The target was an Apea-like HEPN domain-containing protein from Amycolatopsis thailandensis: MLPMSDEVDGRPVPEQYEHLLEELNLDDHLTREVYAYFGLAAYLASVIEHGLVNIIVLSRVAEARAGKTPITSDPWESSFKKTFGQLVHRFTKLSGDEERKLQEDLARCLTQRNFLIHGYWRERAETVMSQNGKLMMLEELSEMHQDIRQLNEEVDRVTFDIGESLGVSREAAEAEYQRMLGSVAE

The starting design was a 68-residue minibinder: RRRYKPFSEEWRDDGFEDILRLLLNYKLTIVLIYLVVDDDYDDDDGDDDDTKALLYYVKKQLSKLFGI

Predicted complex (target, then binder):
Amino acid sequence: MLPMSDEVDGRPVPEQYEHLLEELNLDDHLTREVYAYFGLAAYLASVIEHGLVNIIVLSRVAEARAGKTPITSDPWESSFKKTFGQLVHRFTKLSGDEERKLQEDLARCLTQRNFLIHGYWRERAETVMSQNGKLMMLEELSEMHQDIRQLNEEVDRVTFDIGESLGVSREAAEAEYQRMLGSVAE
Amino acid sequence: RRRYKPFSEEWRDDGFEDILRLLLNYKLTIVLIYLVVDDDYDDDDGDDDDTKALLYYVKKQLSKLFGI
């Protein structure tokens, strides 16, 4: 972030306008923060999408291990072709009633993600033009960050529950991951 | 007193964890699948075609992740 200069177009700013420049500098800073907060919200929703892909792939491995569904294509490639909505739908079909709250939370996340991507800037076009509007946007985006982080914890839980059912603990996977990192670093 | 958390503080407190979570979930799931499939391949005389296909796909993912 570049600091605000006491000059505009190379000419010194009259002292009577210093408070106006401080307000403009704050307003410019808040605009950048709104974009950053929006970017983080979109990123966190993408993390949910990747978590759902992980669950779907793990479920396919479990089905193949049980002899129920042969592996005929790359399960990562087929899962990455799905929309977020298709991933949420697939999770709902894979999971049972004990995961009803998570299913509902994922449906809300899908609605939020679609709003962020397809409607947010249209619906906030006037809001972003004022300092108070920017502050409201920062607050709502921060609430989205917190909600999506909490949701990611539950998605992680399901992932490692499936892993345990396949005979691999979180600790074993973490140890092998660190072993692989150490092997590459050499 | 601020009504929001500046992005630099947000990144410092939560941004590293967010990046790690995405990479960790994706990579850990692939490693998890590798451990399952590799054990089946070594010991299992069952459905060899499915196990071989899974081992191929998971090794392809590991190559992307670790450059091996």

The site was largely helical, with hydrophobic patches around Trp76, Phe160, Val168 and Tyr177 and charged groups such as Arg65, Asp74, Arg149 and Asp156. All structures and binding effects here were predicted by computation, and none was measured experimentally. Residues spelled out in full belong to the binder, while three-letter names denote the target unless marked otherwise.

## Candidate 1

Phenylalanine 7 to tyrosine was paired with isoleucine 19 to leucine. The phenylalanine lay against Ala36, Tyr37 and Leu40, and the isoleucine grazed Tyr43. Predicted affinity was about level with the start, which remained the current lead. Leucine gained packing and a backbone hydrogen bond with Tyr43, perhaps offsetting tyrosine's loss of Leu40.

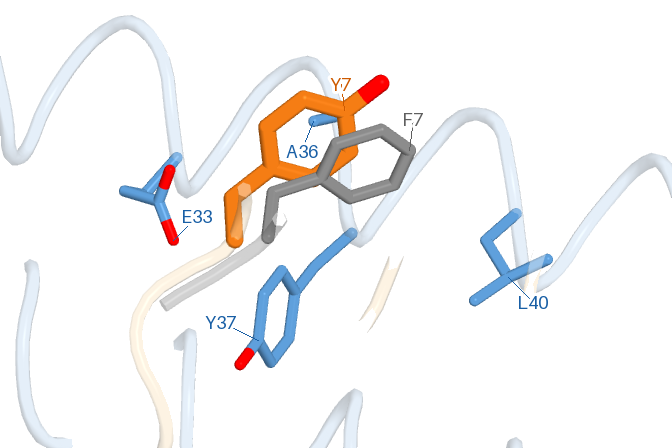
Phenylalanine 7 to tyrosine near Tyr37 and Leu40, with the old side chain gray, the new one orange and target residues blue. In every panel, a dashed line is a polar contact in that particular model; a bond that most other predictions lack is treated as absent in the text.

## Candidate 2

The changes were asparagine 25 to arginine and threonine 29 to isoleucine. Asparagine had hydrogen-bonded to Asp156, and threonine had touched Asn54. The pair scored above the start and became the current lead. Arginine formed a salt bridge with Asp156 and reached Phe160, while isoleucine added Leu58, Thr159 and Phe160. Together, charge pairing and hydrophobic burial probably outweighed repulsion from nearby Arg170.

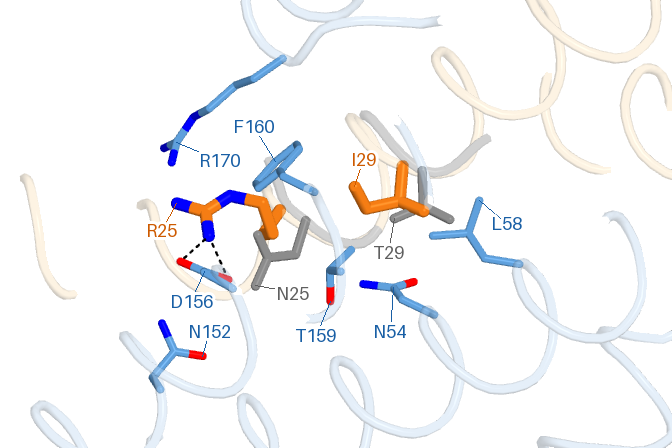
Asparagine 25 to arginine and threonine 29 to isoleucine, with Asn54, Asp156 and Phe160.

## Candidate 3

Tyrosine 34 to phenylalanine altered a contact with Met180, and lysine 60 to isoleucine replaced the salt-bridge partner of Asp74 and Glu77. Predicted affinity was far lower, and no reliable complex emerged. Losing a positive charge beside two acids was a plausible cause, though the missing hydroxyl could also have mattered.

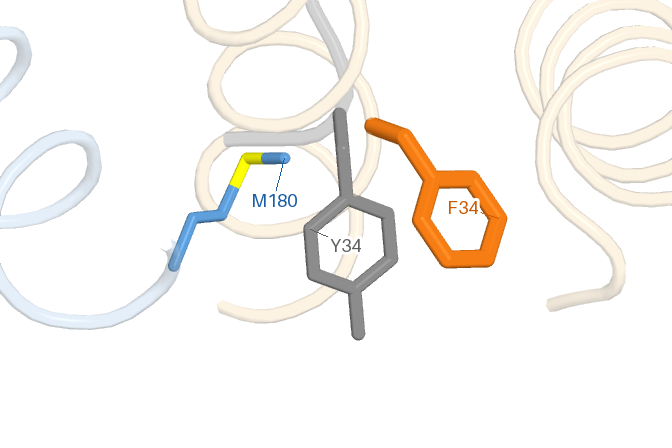
Tyrosine 34 to phenylalanine beside Met180.

## Candidate 4

This candidate combined phenylalanine 7 to tyrosine, isoleucine 30 to histidine, leucine 35 to lysine and phenylalanine 66 to isoleucine. The old residues' partners included Tyr37, Trp76, Val168 and Met180, respectively. The set was computed to be highly unfavorable, leaving the binder's placement uncertain. A charge beside Val168 or the loss of the ring at binder position 66 may have disrupted hydrophobic packing.

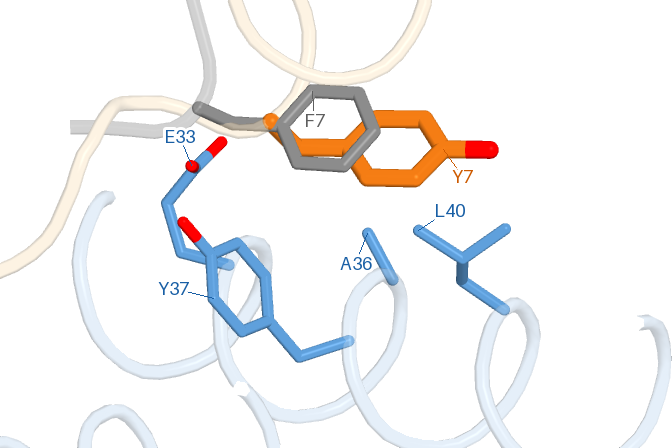
Phenylalanine 7 to tyrosine among Glu33, Ala36, Tyr37 and Leu40.

## Candidate 5

Leucine 24 to alanine came with tyrosine 26 to glutamate and isoleucine 30 to serine. Leucine had skimmed Tyr177, tyrosine had met His50, Trp76 and Phe80, and isoleucine had rested on Trp76. The candidate scored about level with the current lead and was not kept. All three replacements made only glancing contact, but gains elsewhere, including a salt bridge from binder Arg21 to Asp156, may have compensated.

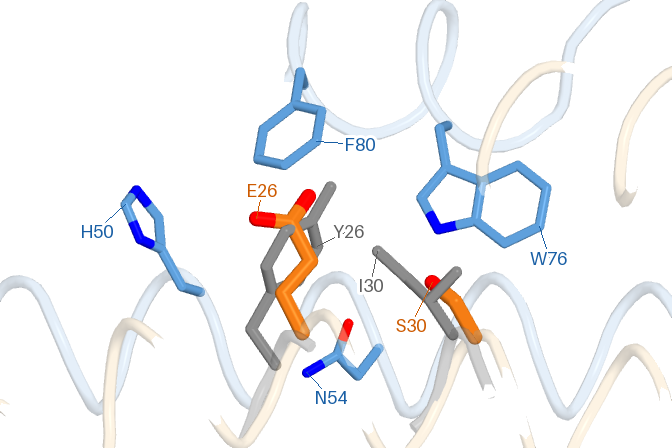
Tyrosine 26 to glutamate and isoleucine 30 to serine, near His50, Trp76 and Phe80.

## Candidate 6

Phenylalanine 7 to alanine, arginine 25 to lysine and leucine 54 to glutamine were tried together. Phenylalanine had covered Ala36 and Tyr37, arginine had paired with Asp156, and leucine had touched Val61 and Ile71. The result was expected to be a much weaker binder and could not be placed reliably. Disturbing three separate patches probably cost too much packing.

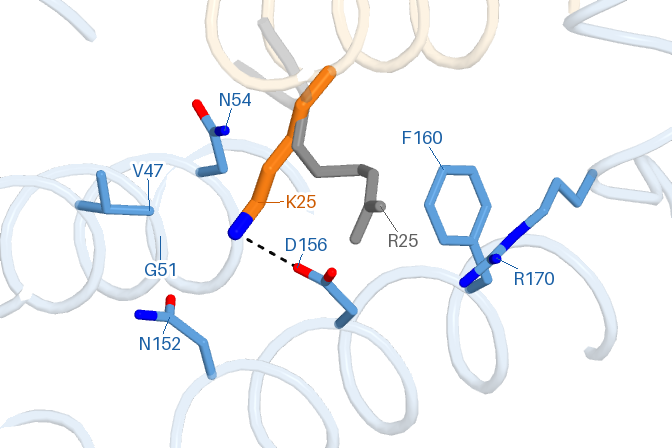
Arginine 25 to lysine near Asp156, Phe160 and Arg170.

## Candidate 7

Isoleucine 30 to phenylalanine changed a neighbor of Trp76, and leucine 35 to isoleucine a neighbor of Val168 and Glu176. The modelled interaction got weaker. Both replacements kept those partners, but binder Ile29 lost Thr159 and Phe160, suggesting that the new shapes unsettled nearby packing.

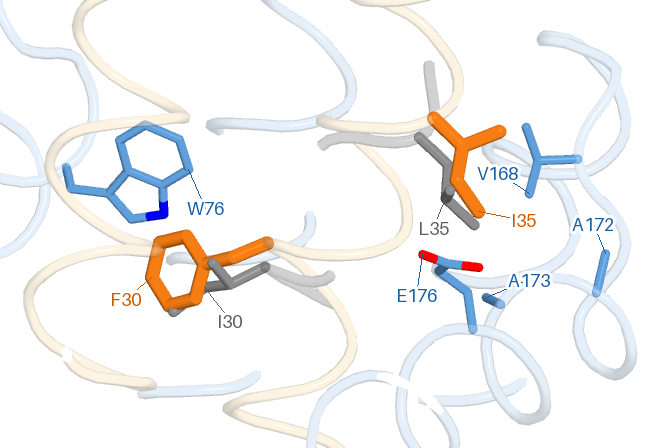
Isoleucine 30 to phenylalanine and leucine 35 to isoleucine, with Trp76, Val168 and Glu176.

## Candidate 8

The changes were aspartate 14 to glutamate, lysine 27 to glutamine, valine 36 to isoleucine and glutamine 61 to arginine. In order, the originals had brushed Arg149, leaned on Tyr177, met Leu166 and Val168, and touched Trp76. Predicted affinity was higher, and all four were carried forward. Glutamate formed a salt bridge with Arg149, arginine formed one with Asp74, and glutamine hydrogen-bonded to Tyr177, while isoleucine kept valine's partners. The added polar pairing likely helped, though no change was tested alone.

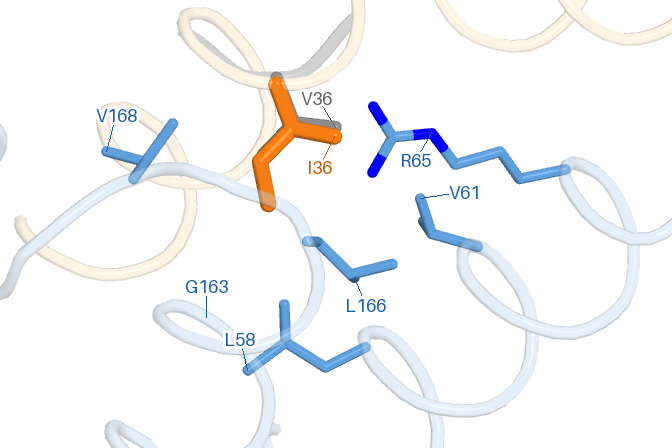
Valine 36 to isoleucine beside Leu166 and Val168.

## Candidate 9

Tyrosine 4 to histidine, isoleucine 30 to alanine, leucine 32 to aspartate and phenylalanine 66 to tyrosine altered residues lying against Leu135, Trp76, Phe160 and Met180, respectively. This candidate scored far below the current lead, with no dependable bound structure. Aspartate was a likely culprit, since burying a charge among nonpolar groups is costly.

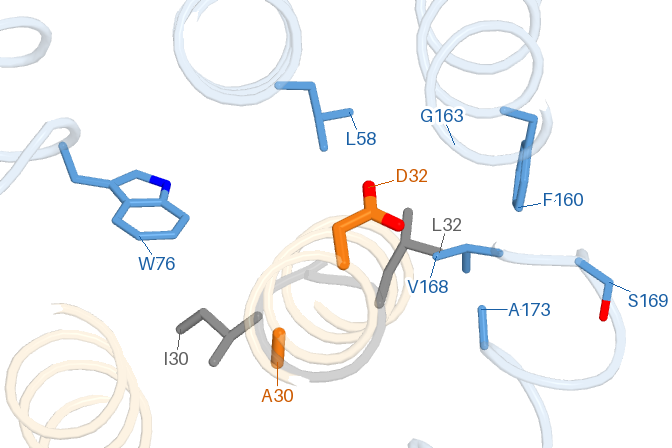
Leucine 32 to aspartate and isoleucine 30 to alanine, near Trp76, Phe160 and Val168.

## Candidate 10

Tyrosine 4 to isoleucine changed a loop residue resting on Leu135 and Leu138, while aspartate 40 to phenylalanine replaced a salt-bridge partner of Arg65. The pair was computed to be unfavorable. Phenylalanine settled against Val61 and Arg65, but isoleucine only grazed Glu139. The lost loop packing, along with lost backbone hydrogen bonds to Tyr43, may explain the decline.

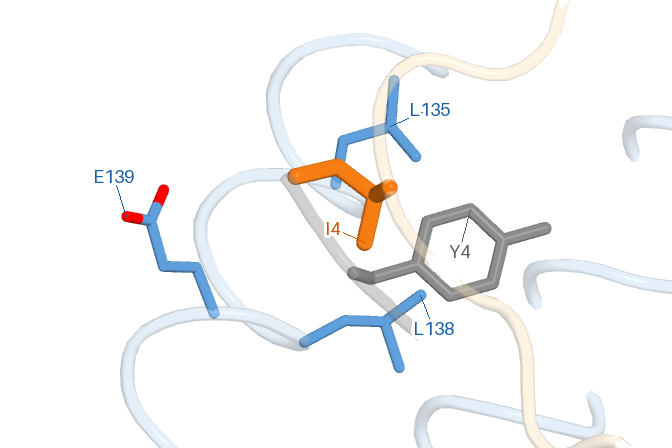
Tyrosine 4 to isoleucine near Leu135, Leu138 and Glu139, with the old binder overlaid on the new pose.

## Candidate 11

Leucine 35 to methionine and isoleucine 36 to leucine varied two residues that both touched Val168. Predicted affinity was lower than for the current lead. Methionine added Ala172 and Ala173, and leucine retained Leu166 and Val168, so local contacts did not explain the drop. Farther away, binder Leu20 and Leu23 lost backbone hydrogen bonds to Tyr43.

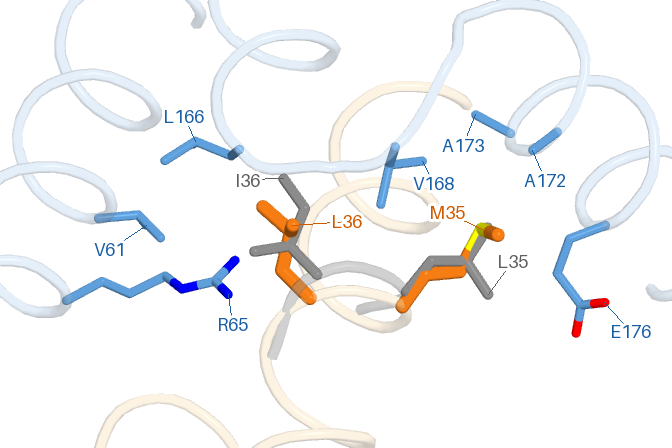
Leucine 35 to methionine and isoleucine 36 to leucine, around Leu166, Val168 and Ala172.

## Candidate 12

Glutamate 10 to glutamine joined leucine 22 to phenylalanine and arginine 61 to lysine. Glutamate had skimmed Tyr37 and Ser142, leucine had touched Val47, and arginine had engaged Asp74 and Trp76. The modelled interaction got weaker. Yet glutamine hydrogen-bonded to Tyr37, His145 and Arg149, phenylalanine added His50, and lysine kept arginine's partners. These contacts offered no clear explanation.

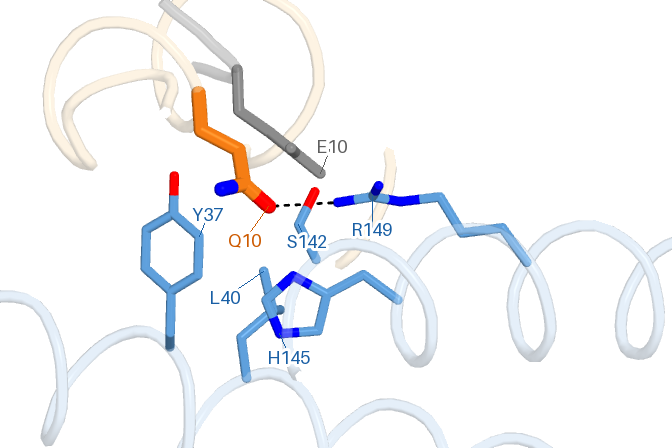
Glutamate 10 to glutamine among Tyr37, His145 and Arg149.

## Candidate 13

Leucine 24 to phenylalanine altered a marginal contact with Tyr177, and valine 58 to arginine a closer one with Trp76. This was expected to be a far weaker binder, and its position on the target was unresolved. A long, charged side chain probably fitted poorly where compact valine had met the tryptophan ring, although the bulkier phenylalanine may have contributed.

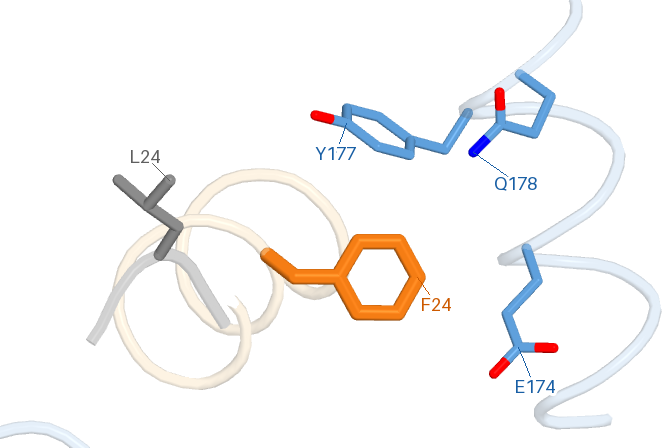
Leucine 24 to phenylalanine near Glu174, Tyr177 and Gln178.

## Candidate 14

This candidate combined leucine 22 to phenylalanine, aspartate 40 to phenylalanine and aspartate 48 to asparagine. The first two had contacted Val47 and Arg65, respectively, while the third, in a loop, had no steady partner. It scored above the current lead and replaced it. Phenylalanine 22 spanned Tyr43, Val47 and His50, phenylalanine 40 covered Val61, Arg65 and Leu166, and asparagine brushed Ala64 and Arg65. Broader packing probably helped, but each ring had also appeared in a lower-scoring candidate, so the accompanying changes seemed to matter.

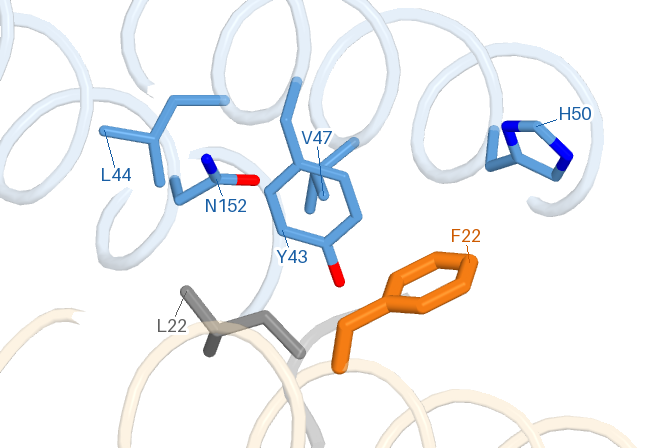
Leucine 22 to phenylalanine beside Tyr43, Val47 and His50.

## Candidate 15

In the binder's second helix, threonine 51 to leucine accompanied alanine 53 to lysine. Threonine had scarcely reached Arg65, and alanine had rested on Ile71. The modelled interaction got stronger, and both changes were kept. Leucine lay against Ala64 and Arg65, while lysine hydrogen-bonded to the backbone of Ile71. The longer side chains may have secured this edge of the interface.

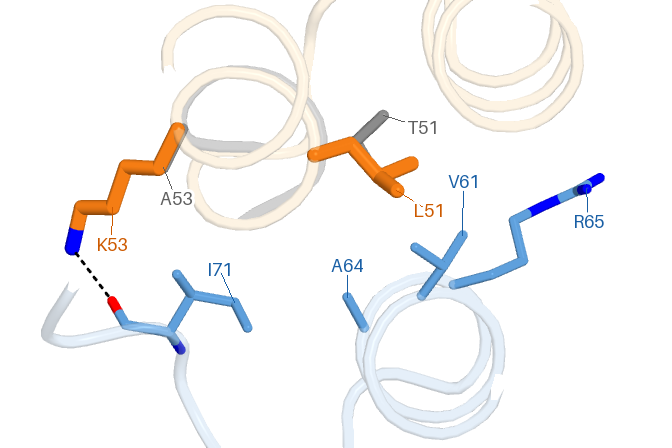
Threonine 51 to leucine and alanine 53 to lysine, with Ala64, Arg65 and Ile71.

## Candidate 16

Isoleucine 30 to glutamine was paired with leucine 32 to glutamate. Isoleucine had touched Trp76, and leucine had nestled among Phe160, Gly163, Val168 and Ala173. Predicted affinity was lower. Glutamine hydrogen-bonded to Asn54 and Trp76, but glutamate lost Gly163 and stayed in nonpolar surroundings, probably paying a penalty for buried charge, as suspected for aspartate there.

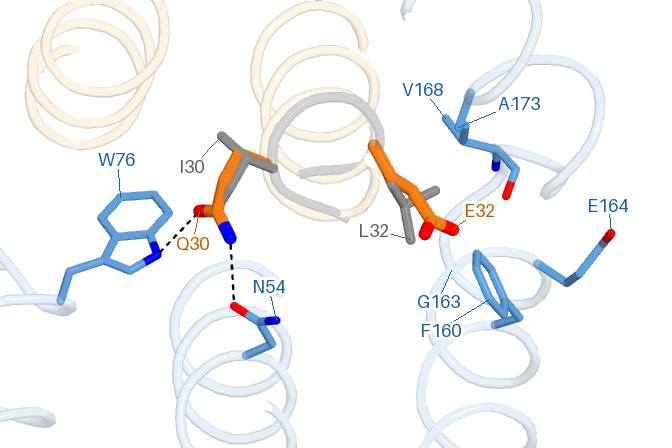
Isoleucine 30 to glutamine and leucine 32 to glutamate, near Asn54, Trp76, Phe160 and Val168.

## The design and its interface

Candidate 15 was the best overall, with a predicted affinity far higher than the start. It carried the changes from candidates 2, 8, 14 and 15: RRRYKPFSEEWRDEGFEDILRFLLRYQLIIVLIYLIVDDFYDDDDGDNDDLKKLLYYVKKRLSKLFGI

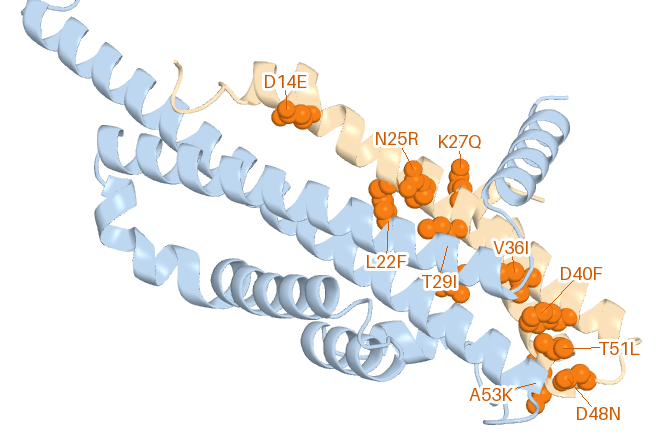
The final complex, with the target pale blue, the binder pale orange and side chains that differ from the start as orange spheres.

The predictions favored a broad hydrophobic face. Binder Leu28, Ile29, Leu32, Leu35 and Ile36 covered the Phe160 and Val168 region, binder Ile33 and Val58 met Trp76, and binder Leu51 and Leu54 lay against Ala64 and Val61. Aromatic rings at binder positions 4, 7, 22, 40 and 66 extended that face. Around it, the favored designs offered matching polar groups: arginines at binder positions 25 and 61 for Asp156 and Asp74, acids at 14 and 18 near Arg149, and hydrogen-bonding side chains at 27 and 53.

The predictions disfavored candidates that put charge at binder positions 32, 35 or 58, reshaped leucine 35, or removed the charge of lysine 60. Because changes always came in groups, each of these preferences remained an inference.